# Side-chain changes in a nanobody against Armadillo repeat-containing protein 8

The binder covered a mostly helical surface of Armadillo repeat-containing protein 8 from Symbiodiniaceae, where exposed hydrophobic side chains lay among polar and charged ones. The binder was a 112-residue nanobody (VHH), and the target sequence may represent a single domain.

Target: MLSLHSENSRVQAFGCALLQSCACNSPEMRIRIGEMGGVEAIVQAMQQDLKAANVQAFGASALQSLAMQNQDNVRRCHKLKVVDLVADAMEAHPYSLKLREFGEMLTNTIEG

Starting design: EVQLVESGGGLVQAGGSLRLSCVASGITDDYFFGAWYRQPPGNERDWVATIMDGNIAYADSVKGRFTVSRDNAKNTLYLQMNSLEPEDTATYYCWDFLNRIWGQGTLVTVSS

In silico complex, binder last:
């Protein structure tokens, strides 16, 4: 039971990190990932694995990279209620300082 | 304070091999989760490879020639580069996903 969740969360965190890797230096890739459903996929991974602090932290960081200077991805985050999702994630993991940092950065990017 | 130091760069002839290292210091709680990027002269940083908990992905341009690996005990990320081509000439950087920091880079020059 424990190893099953651990392996799934590691795959989901890897997927988020990979999307961030593609997006962080490429505005074109932010557009393309958004059009292919990447924002929705990250949100789904975070919703499915709330107990995995690494999925929440990498998911928040990836969403922030996708929303940077990209209003379509900001609108996708609003539609999916990402601010509420990340607030729930931070409440679930009060000792994860990286999740708090990335969650606050993401919230600022979406709402600023 | 987390710091990343890349090493192993240098001048090599086409067809040759190099092994890059990225040593992470100041990691307190979690695994070093990292990626390799490269910046060709006069260009943007390009993603090369990502490794996270045994999951690995490569850019198409380096598949089959480059291998990323990790030594958890030493907090060190490696990039083995084989069959080098002049187009691989770049400054190679490692990236830490959790701390969102870069190393200072190591220059690889591939001559024909």

All structures were predicted, and every statement about binding came from computation on them, not from measurement. Residues are numbered sequentially along each chain, not by an antibody scheme. Each round changed the best design so far and was compared with it.

## Round 1: p.Phe97Tyr

Binder Phe97, in CDR3, lay against target Ala17, Gln20 and Phe58. The change to tyrosine was evaluated for its effect on binding, and the prediction was neutral, so phenylalanine stayed. Tyr97 kept target Ala17 and contacted Ser21 with a hydrogen bond, while binder Tyr37 gained a bond to the same serine. These polar gains may have offset the lost packing on target Gln20 and Phe58.

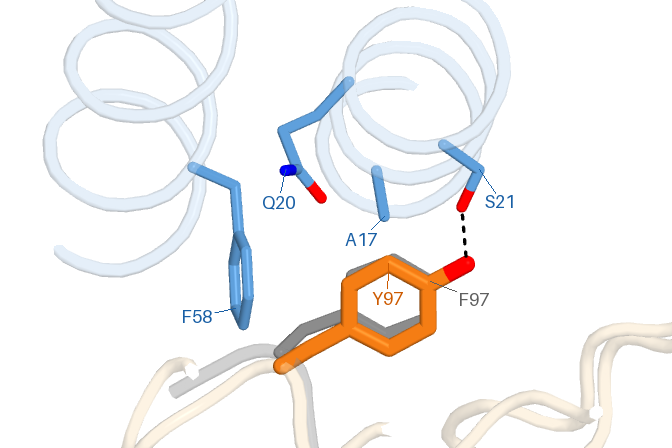
The p.Phe97Tyr change with target Ala17, Gln20, Ser21 and Phe58; close-ups show the old side chain gray, the new one orange and target residues blue. Here and below, any dashes link polar atoms that lie close in one sampled model; some don't hold up in repeat predictions, and the text doesn't count them.

## Round 2: p.Ala57Leu

Binder Ala57, in CDR2, touched target Phe14 and Leu18. For the leucine variant, the predicted strength of binding shrank, and alanine was retained. The complex could not be placed with confidence, so its contacts were unknown. There may have been too little room for a larger side chain.

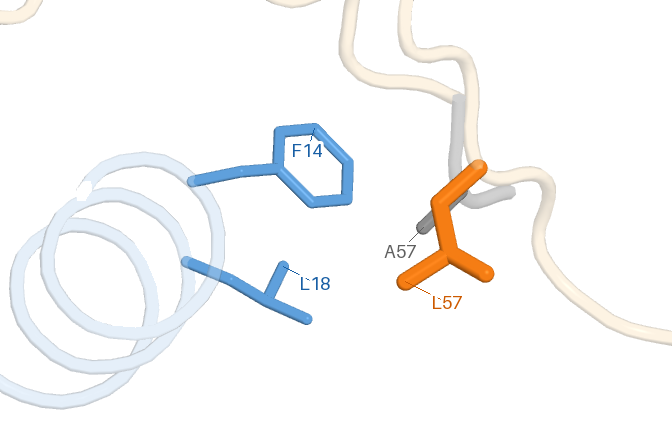
The p.Ala57Leu change beside target Phe14 and Leu18.

## Round 3: p.Asn55Tyr

Binder Asn55, in CDR2, contacted only target Phe14. The modelled interface after the change to tyrosine was plausibly more stable, and this became the best design so far. Tyr55 spread across target Arg10, Val11 and Phe14, its ring probably covering surface that the short amide could not. Elsewhere, binder Trp47 reached target Cys22, and binder Arg100 lost its hydrogen bond to target Ser65.

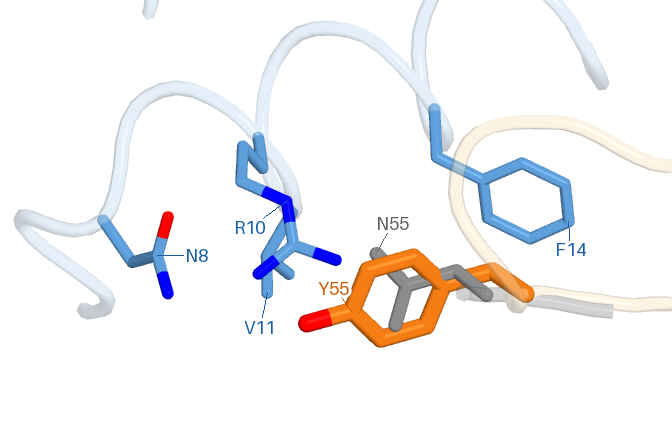
The p.Asn55Tyr change with target Asn8, Arg10, Val11 and Phe14.

## Round 4: p.Phe97Tyr and p.Arg100Lys

In CDR3, binder Phe97 touched target Ala17, Gln20 and Phe58, while binder Arg100 hydrogen-bonded to target Ser61 and Gln64 and rested on Phe102. Together, the changes were expected to weaken binding greatly, and both were dropped. No reliable binding geometry emerged. Lysine offers fewer hydrogen-bond donors than arginine and Tyr97 had been tolerated earlier, which pointed toward Lys100, although it was not tested alone.

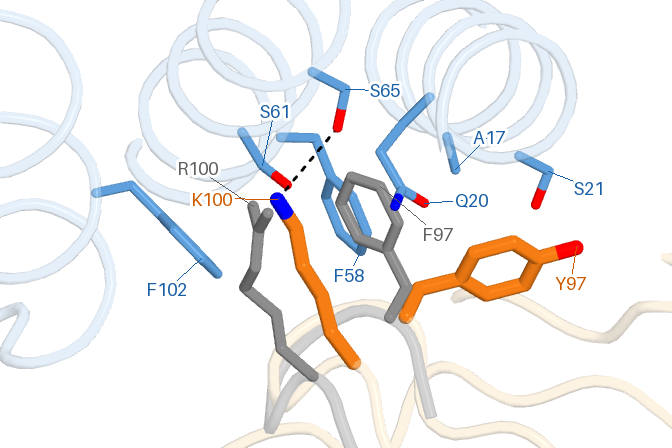
The p.Phe97Tyr and p.Arg100Lys changes with target Ala17, Gln20, Ser21, Phe58, Ser61, Ser65 and Phe102.

## Round 5: p.Arg100Ser

Binder Arg100 still linked target Ser61, Gln64 and Phe102. The computed call on serine was unfavorable, so arginine remained. Ser100 only grazed target Phe102, and binder Phe97 lost contact with target Gln20. Serine was apparently too short to reach arginine's hydrogen-bond partners.

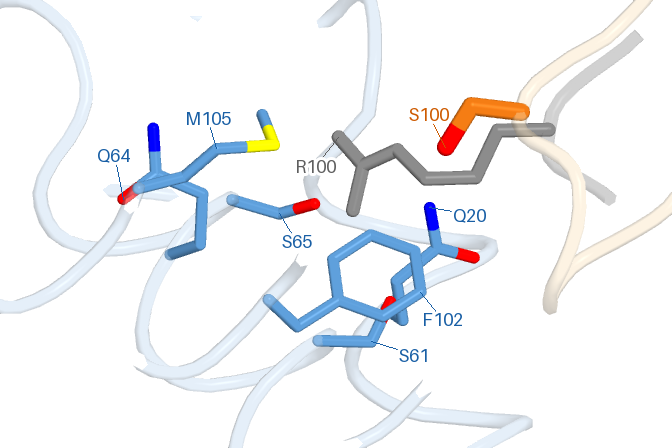
The p.Arg100Ser change near target Ser61, Gln64, Ser65 and Phe102.

## Round 6: p.Met52Leu

Binder Met52, in CDR2, sat among target Ala13, Phe14 and Phe58. With leucine, the predicted strength of binding grew, and the change was carried forward. Leu52 touched the same residues, so the contacts did not explain the gain. A less flexible side chain may have fitted this hydrophobic patch more snugly.

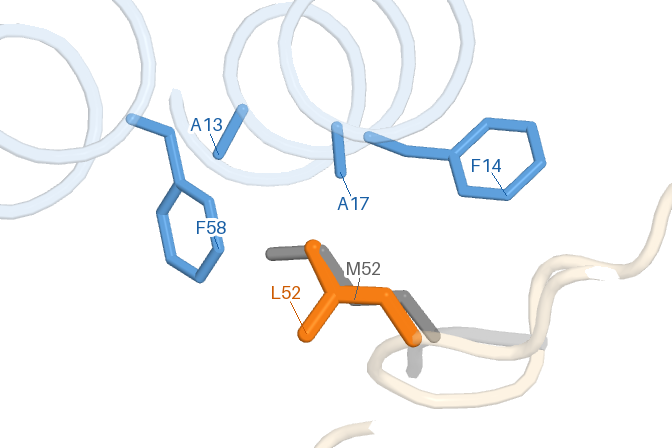
The p.Met52Leu change among target Ala13, Phe14, Ala17 and Phe58.

## Round 7: p.Phe97Val

Binder Phe97 now contacted target Ala17, Gln20, Ser21 and Phe58. The modelled interface with valine was plausibly less stable, and the variant was set aside. Val97 retained only target Ala17 and Phe58, although binder Arg100 gained a hydrogen bond to the backbone of target Ser61. In this setting, the smaller side chain probably left space unfilled.

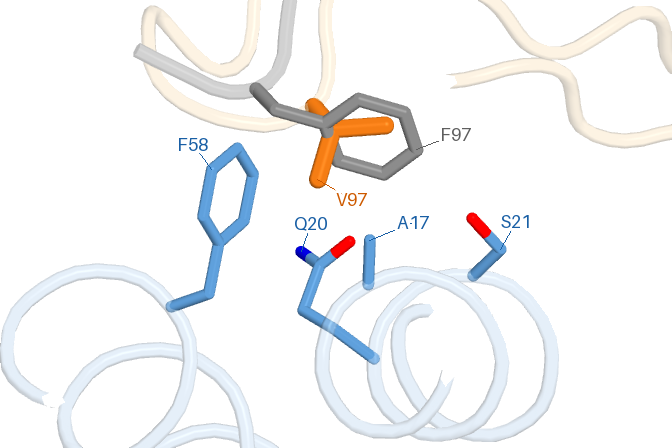
The p.Phe97Val change facing target Ala17, Gln20, Ser21 and Phe58.

## Round 8: p.Leu52Val and p.Asp53Glu

In CDR2, binder Leu52 touched target Ala13, Phe14 and Phe58, and the backbone of binder Asp53 hydrogen-bonded to target Arg10. The pair was expected to weaken binding sharply and was not kept. Val52 reached only target Phe14, and Glu53 lay against Arg10 without the hydrogen bond. Binder Arg100 again gained a bond to the target Ser61 backbone. Either loss in CDR2 could have contributed.

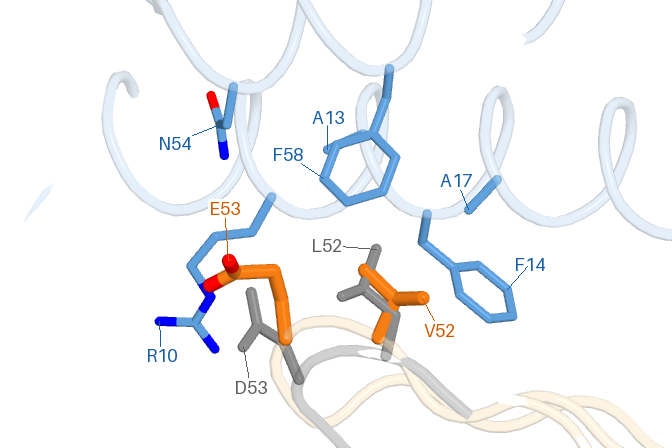
The p.Leu52Val and p.Asp53Glu changes with target Arg10, Ala13, Phe14 and Phe58.

## Round 9: p.Leu52Phe and p.Ile56Leu

Binder Leu52 occupied the same patch, while Ile56, also in CDR2, only brushed target Phe14. The predicted effect on binding was strongly unfavorable, and neither change was adopted. Phe52 added target Ala17 to its contacts, and Leu56 had no consistent partner. Binder Thr50 gained target Leu18 but lost its hydrogen bond to Ser21, and binder Trp47 lost target Ser21 and Cys22. The bulkier ring may have displaced these residues, but the changes were not separated.

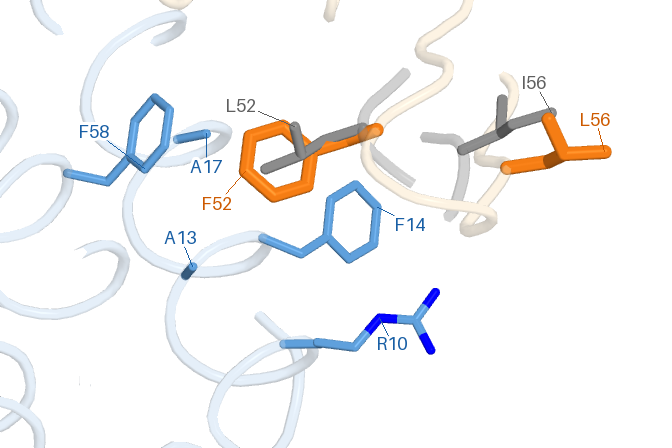
The p.Leu52Phe and p.Ile56Leu changes near target Ala13, Phe14, Ala17 and Phe58.

## Round 10: p.Phe33Ala and p.Phe97Val

Binder Phe33, in CDR1, had initially touched target Phe58 but no longer made a stable contact. Binder Phe97 lay against target Ala17, Gln20, Ser21 and Phe58. For the double variant, the predicted strength of binding grew greatly, and it became the best design so far.

Ala33 contacted target Phe58, and Val97 touched target Ala17, Gln20 and Phe58. Binder Thr50 reached target Leu18, the binder Arg45 backbone hydrogen-bonded to target Asn25, and binder Arg100 bonded to the target Ser61 backbone. Because Val97 alone had fared worse on the same parent, Ala33 made the difference, at least alongside valine. Removing the ring at position 33 may have let the surfaces settle closer.

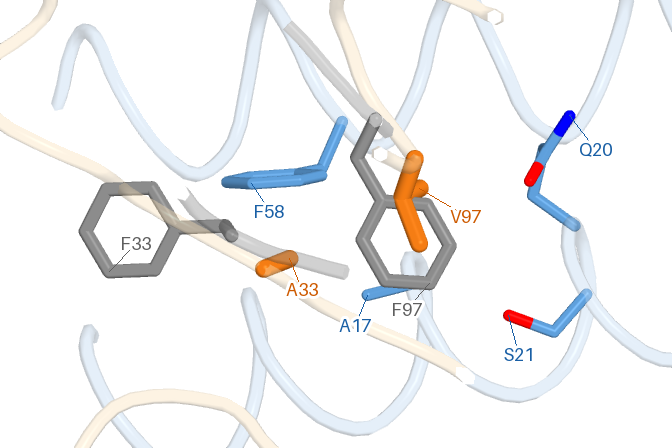
The p.Phe33Ala and p.Phe97Val changes with target Ala17, Gln20, Ser21 and Phe58.

## Round 11: p.Tyr31Phe

Binder Tyr31, in CDR1, rested on target Asn54 and Phe58. The modelled interface with phenylalanine was plausibly as stable as before, and tyrosine stayed. Phe31 kept the same contacts, suggesting that the hydroxyl contributed little.

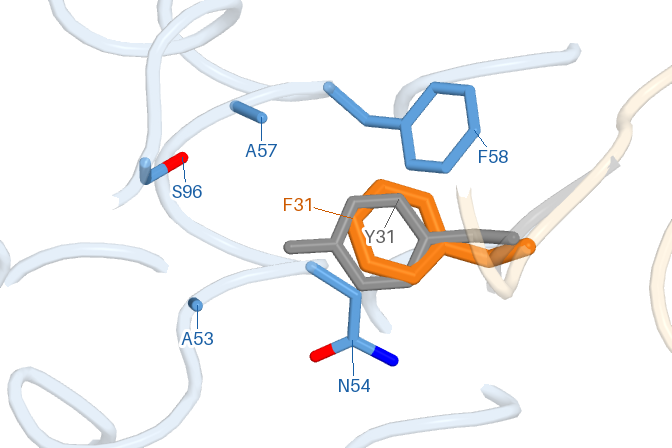
The p.Tyr31Phe change near target Ala53, Asn54, Ala57 and Phe58.

## Round 12: p.Tyr31Val

Binder Tyr31, against target Asn54 and Phe58, was next replaced with valine. This was expected to leave binding about as it was, and tyrosine again stayed. Val31 made only marginal contact with target Asn54, so the ring's packing also appeared dispensable.

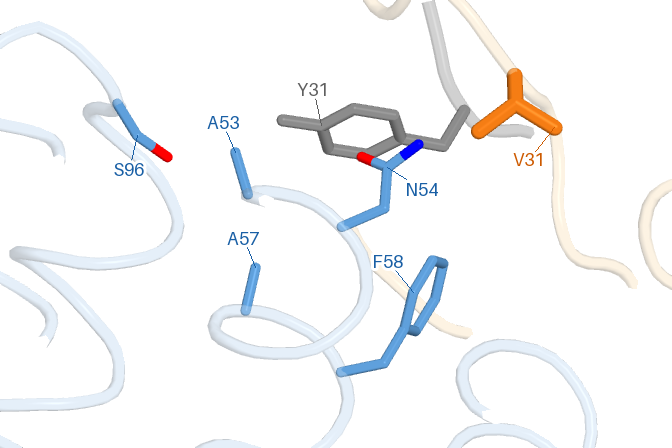
The p.Tyr31Val change near target Ala53, Asn54, Ala57 and Phe58.

## Round 13: p.Ala35Val

Binder Ala35, in CDR1, lightly touched target Ser21. The computed call on valine was strongly unfavorable, and alanine was kept. Val35 pressed on target Ser21 and binder Leu98 reached target Lys98, but binder Arg45 lost its hydrogen bond to target Asn25. The branched side chain probably crowded a tight spot and shifted the binder.

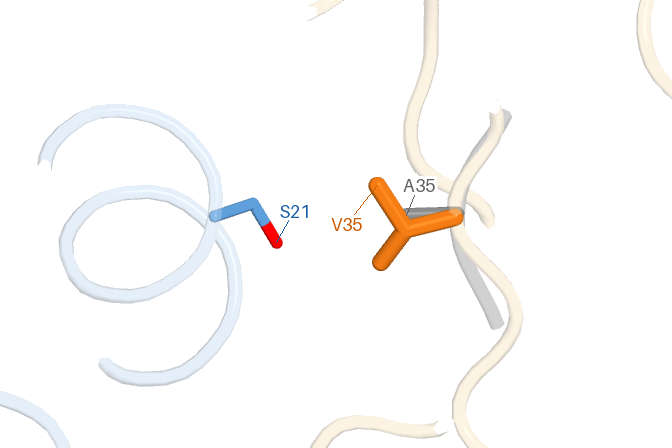
The p.Ala35Val change opposite target Ser21.

## Round 14: p.Tyr31Asp and p.Val97Gln

Binder Tyr31 touched target Asn54 and Phe58, and binder Val97 touched target Ala17, Gln20 and Phe58. With both changes, the predicted strength of binding shrank greatly, and the pair was discarded. Asp31 made no lasting contact. Gln97 hydrogen-bonded to target Gln20, Ser21 and the Ala17 backbone but left Phe58.

Binder Trp95 lost target Gln20 and Cys24, and binder Arg45 lost target Asn25, while binder Tyr37 and Leu98 gained target Cys24 and Lys98, respectively. The new hydrogen bonds may not have repaid the cost of burying polar groups and uncovering target Phe58. Neither change could be blamed alone.

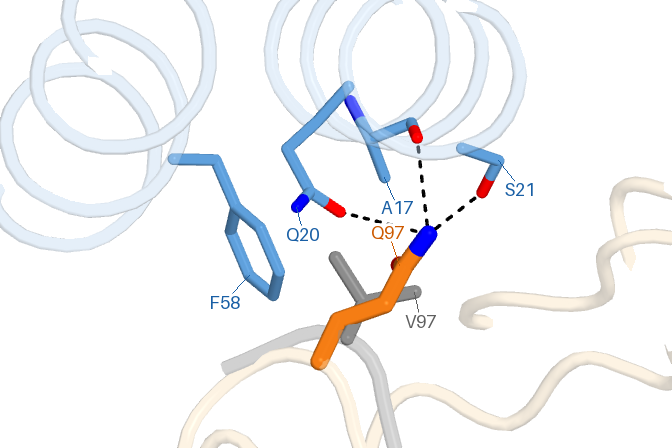
The p.Val97Gln change with target Ala17, Gln20, Ser21 and Phe58.

## Round 15: p.Tyr55Ser

Binder Tyr55 covered target Arg10, Val11 and Phe14 and by now hydrogen-bonded to target Glu7. The modelled interface with serine was plausibly less stable, so tyrosine remained. Ser55 touched only target Phe14, and binder Asp53 lost its salt bridge with target Arg10. Like the original asparagine, serine seemed too small to span this surface.

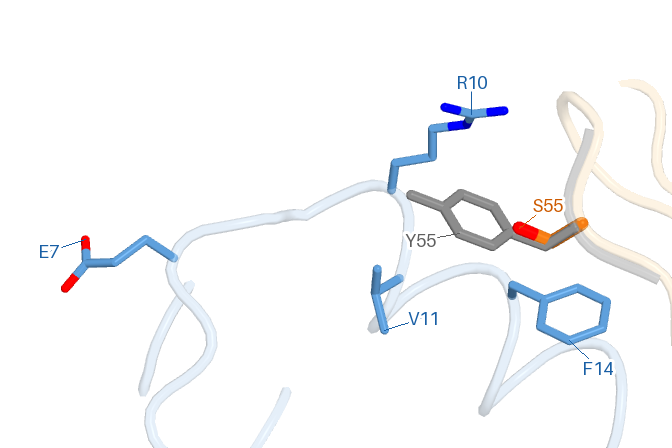
The p.Tyr55Ser change with target Glu7, Arg10, Val11 and Phe14.

## Round 16: p.Ile56Thr and p.Val97Gln

Binder Ile56 skimmed target Phe14, and binder Val97 contacted target Ala17, Gln20 and Phe58. The changes were expected to weaken binding and were not retained. Thr56 remained peripheral. Gln97 touched target Gln20 and hydrogen-bonded to Ser21 and, through its own backbone, Ser61, but lost Ala17 and Phe58.

Binder Asp53 traded its backbone hydrogen bond to target Arg10 for packing, and binder Trp95 and Trp102 gained packing on target Gln20 and Asn25, respectively. Glutamine again appeared ill-suited to this largely nonpolar site, though it was never tested alone.

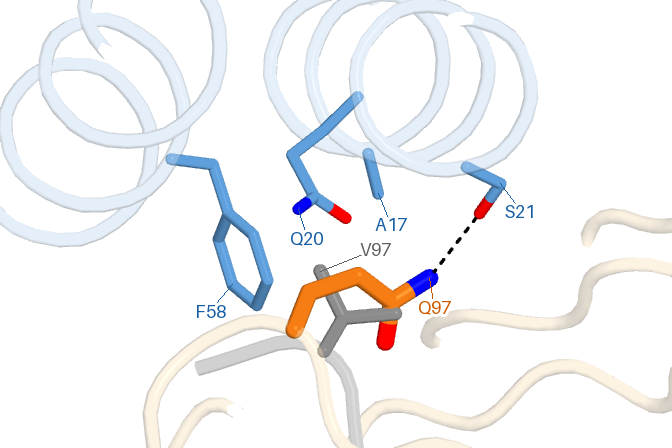
The p.Val97Gln change facing target Ala17, Gln20, Ser21 and Phe58.

## Round 17: p.Asn99Phe

Binder Asn99, in CDR3, hydrogen-bonded to target Lys98. The predicted effect of phenylalanine was unfavorable, and asparagine stayed. Phe99 lay against the lysine without a hydrogen bond, and this packing probably did not replace the polar pairing.

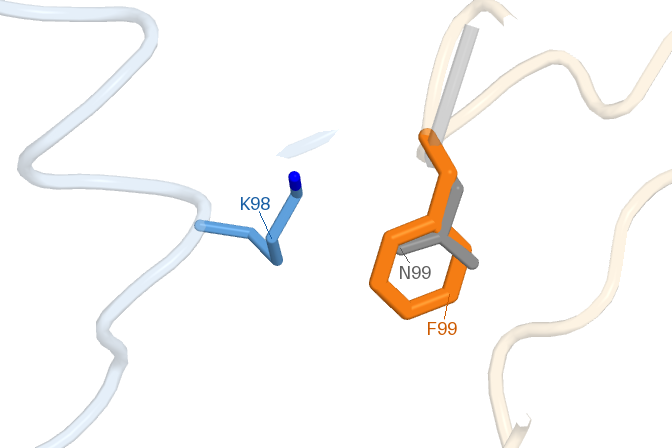
The p.Asn99Phe change beside target Lys98.

## The final design

The best design overall came from round 10 and carried p.Phe33Ala, p.Met52Leu, p.Asn55Tyr and p.Phe97Val. It was predicted to bind far better than the starting design, with a confidently modelled interface.

Final design: EVQLVESGGGLVQAGGSLRLSCVASGITDDYFAGAWYRQPPGNERDWVATILDGYIAYADSVKGRFTVSRDNAKNTLYLQMNSLEPEDTATYYCWDVLNRIWGQGTLVTVSS

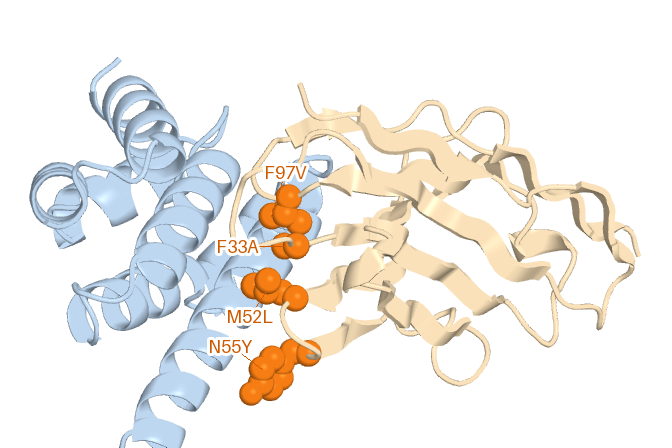
The final complex, with the target pale blue, the binder pale orange and side chains that differ from the start as orange spheres.

## What the predictions favored

The predictions favored closely fitted nonpolar side chains over target Ala13, Phe14, Ala17, Leu18 and Phe58: leucine at binder position 52, alanine at 57, and alanine at 33 paired with valine at 97. Around this core, they favored binder Tyr55 spanning target Glu7, Arg10, Val11 and Phe14, Asn99 bonding to target Lys98, and Arg100 reaching target Ser61, Gln64, Ser65 and Phe102. Binder Asp53 paired with target Arg10, and binder Tyr37, Trp47 and Thr50 gathered around target Ser21, but none was tested individually. Position 31 tolerated phenylalanine or valine.

The predictions argued against extra bulk at binder positions 35 and 57, short side chains at 55 and 100, phenylalanine at 99, and valine at 97 while Phe33 remained. Evidence against valine or phenylalanine at 52, glutamine at 97 and lysine at 100 was less certain, because it came only from paired changes.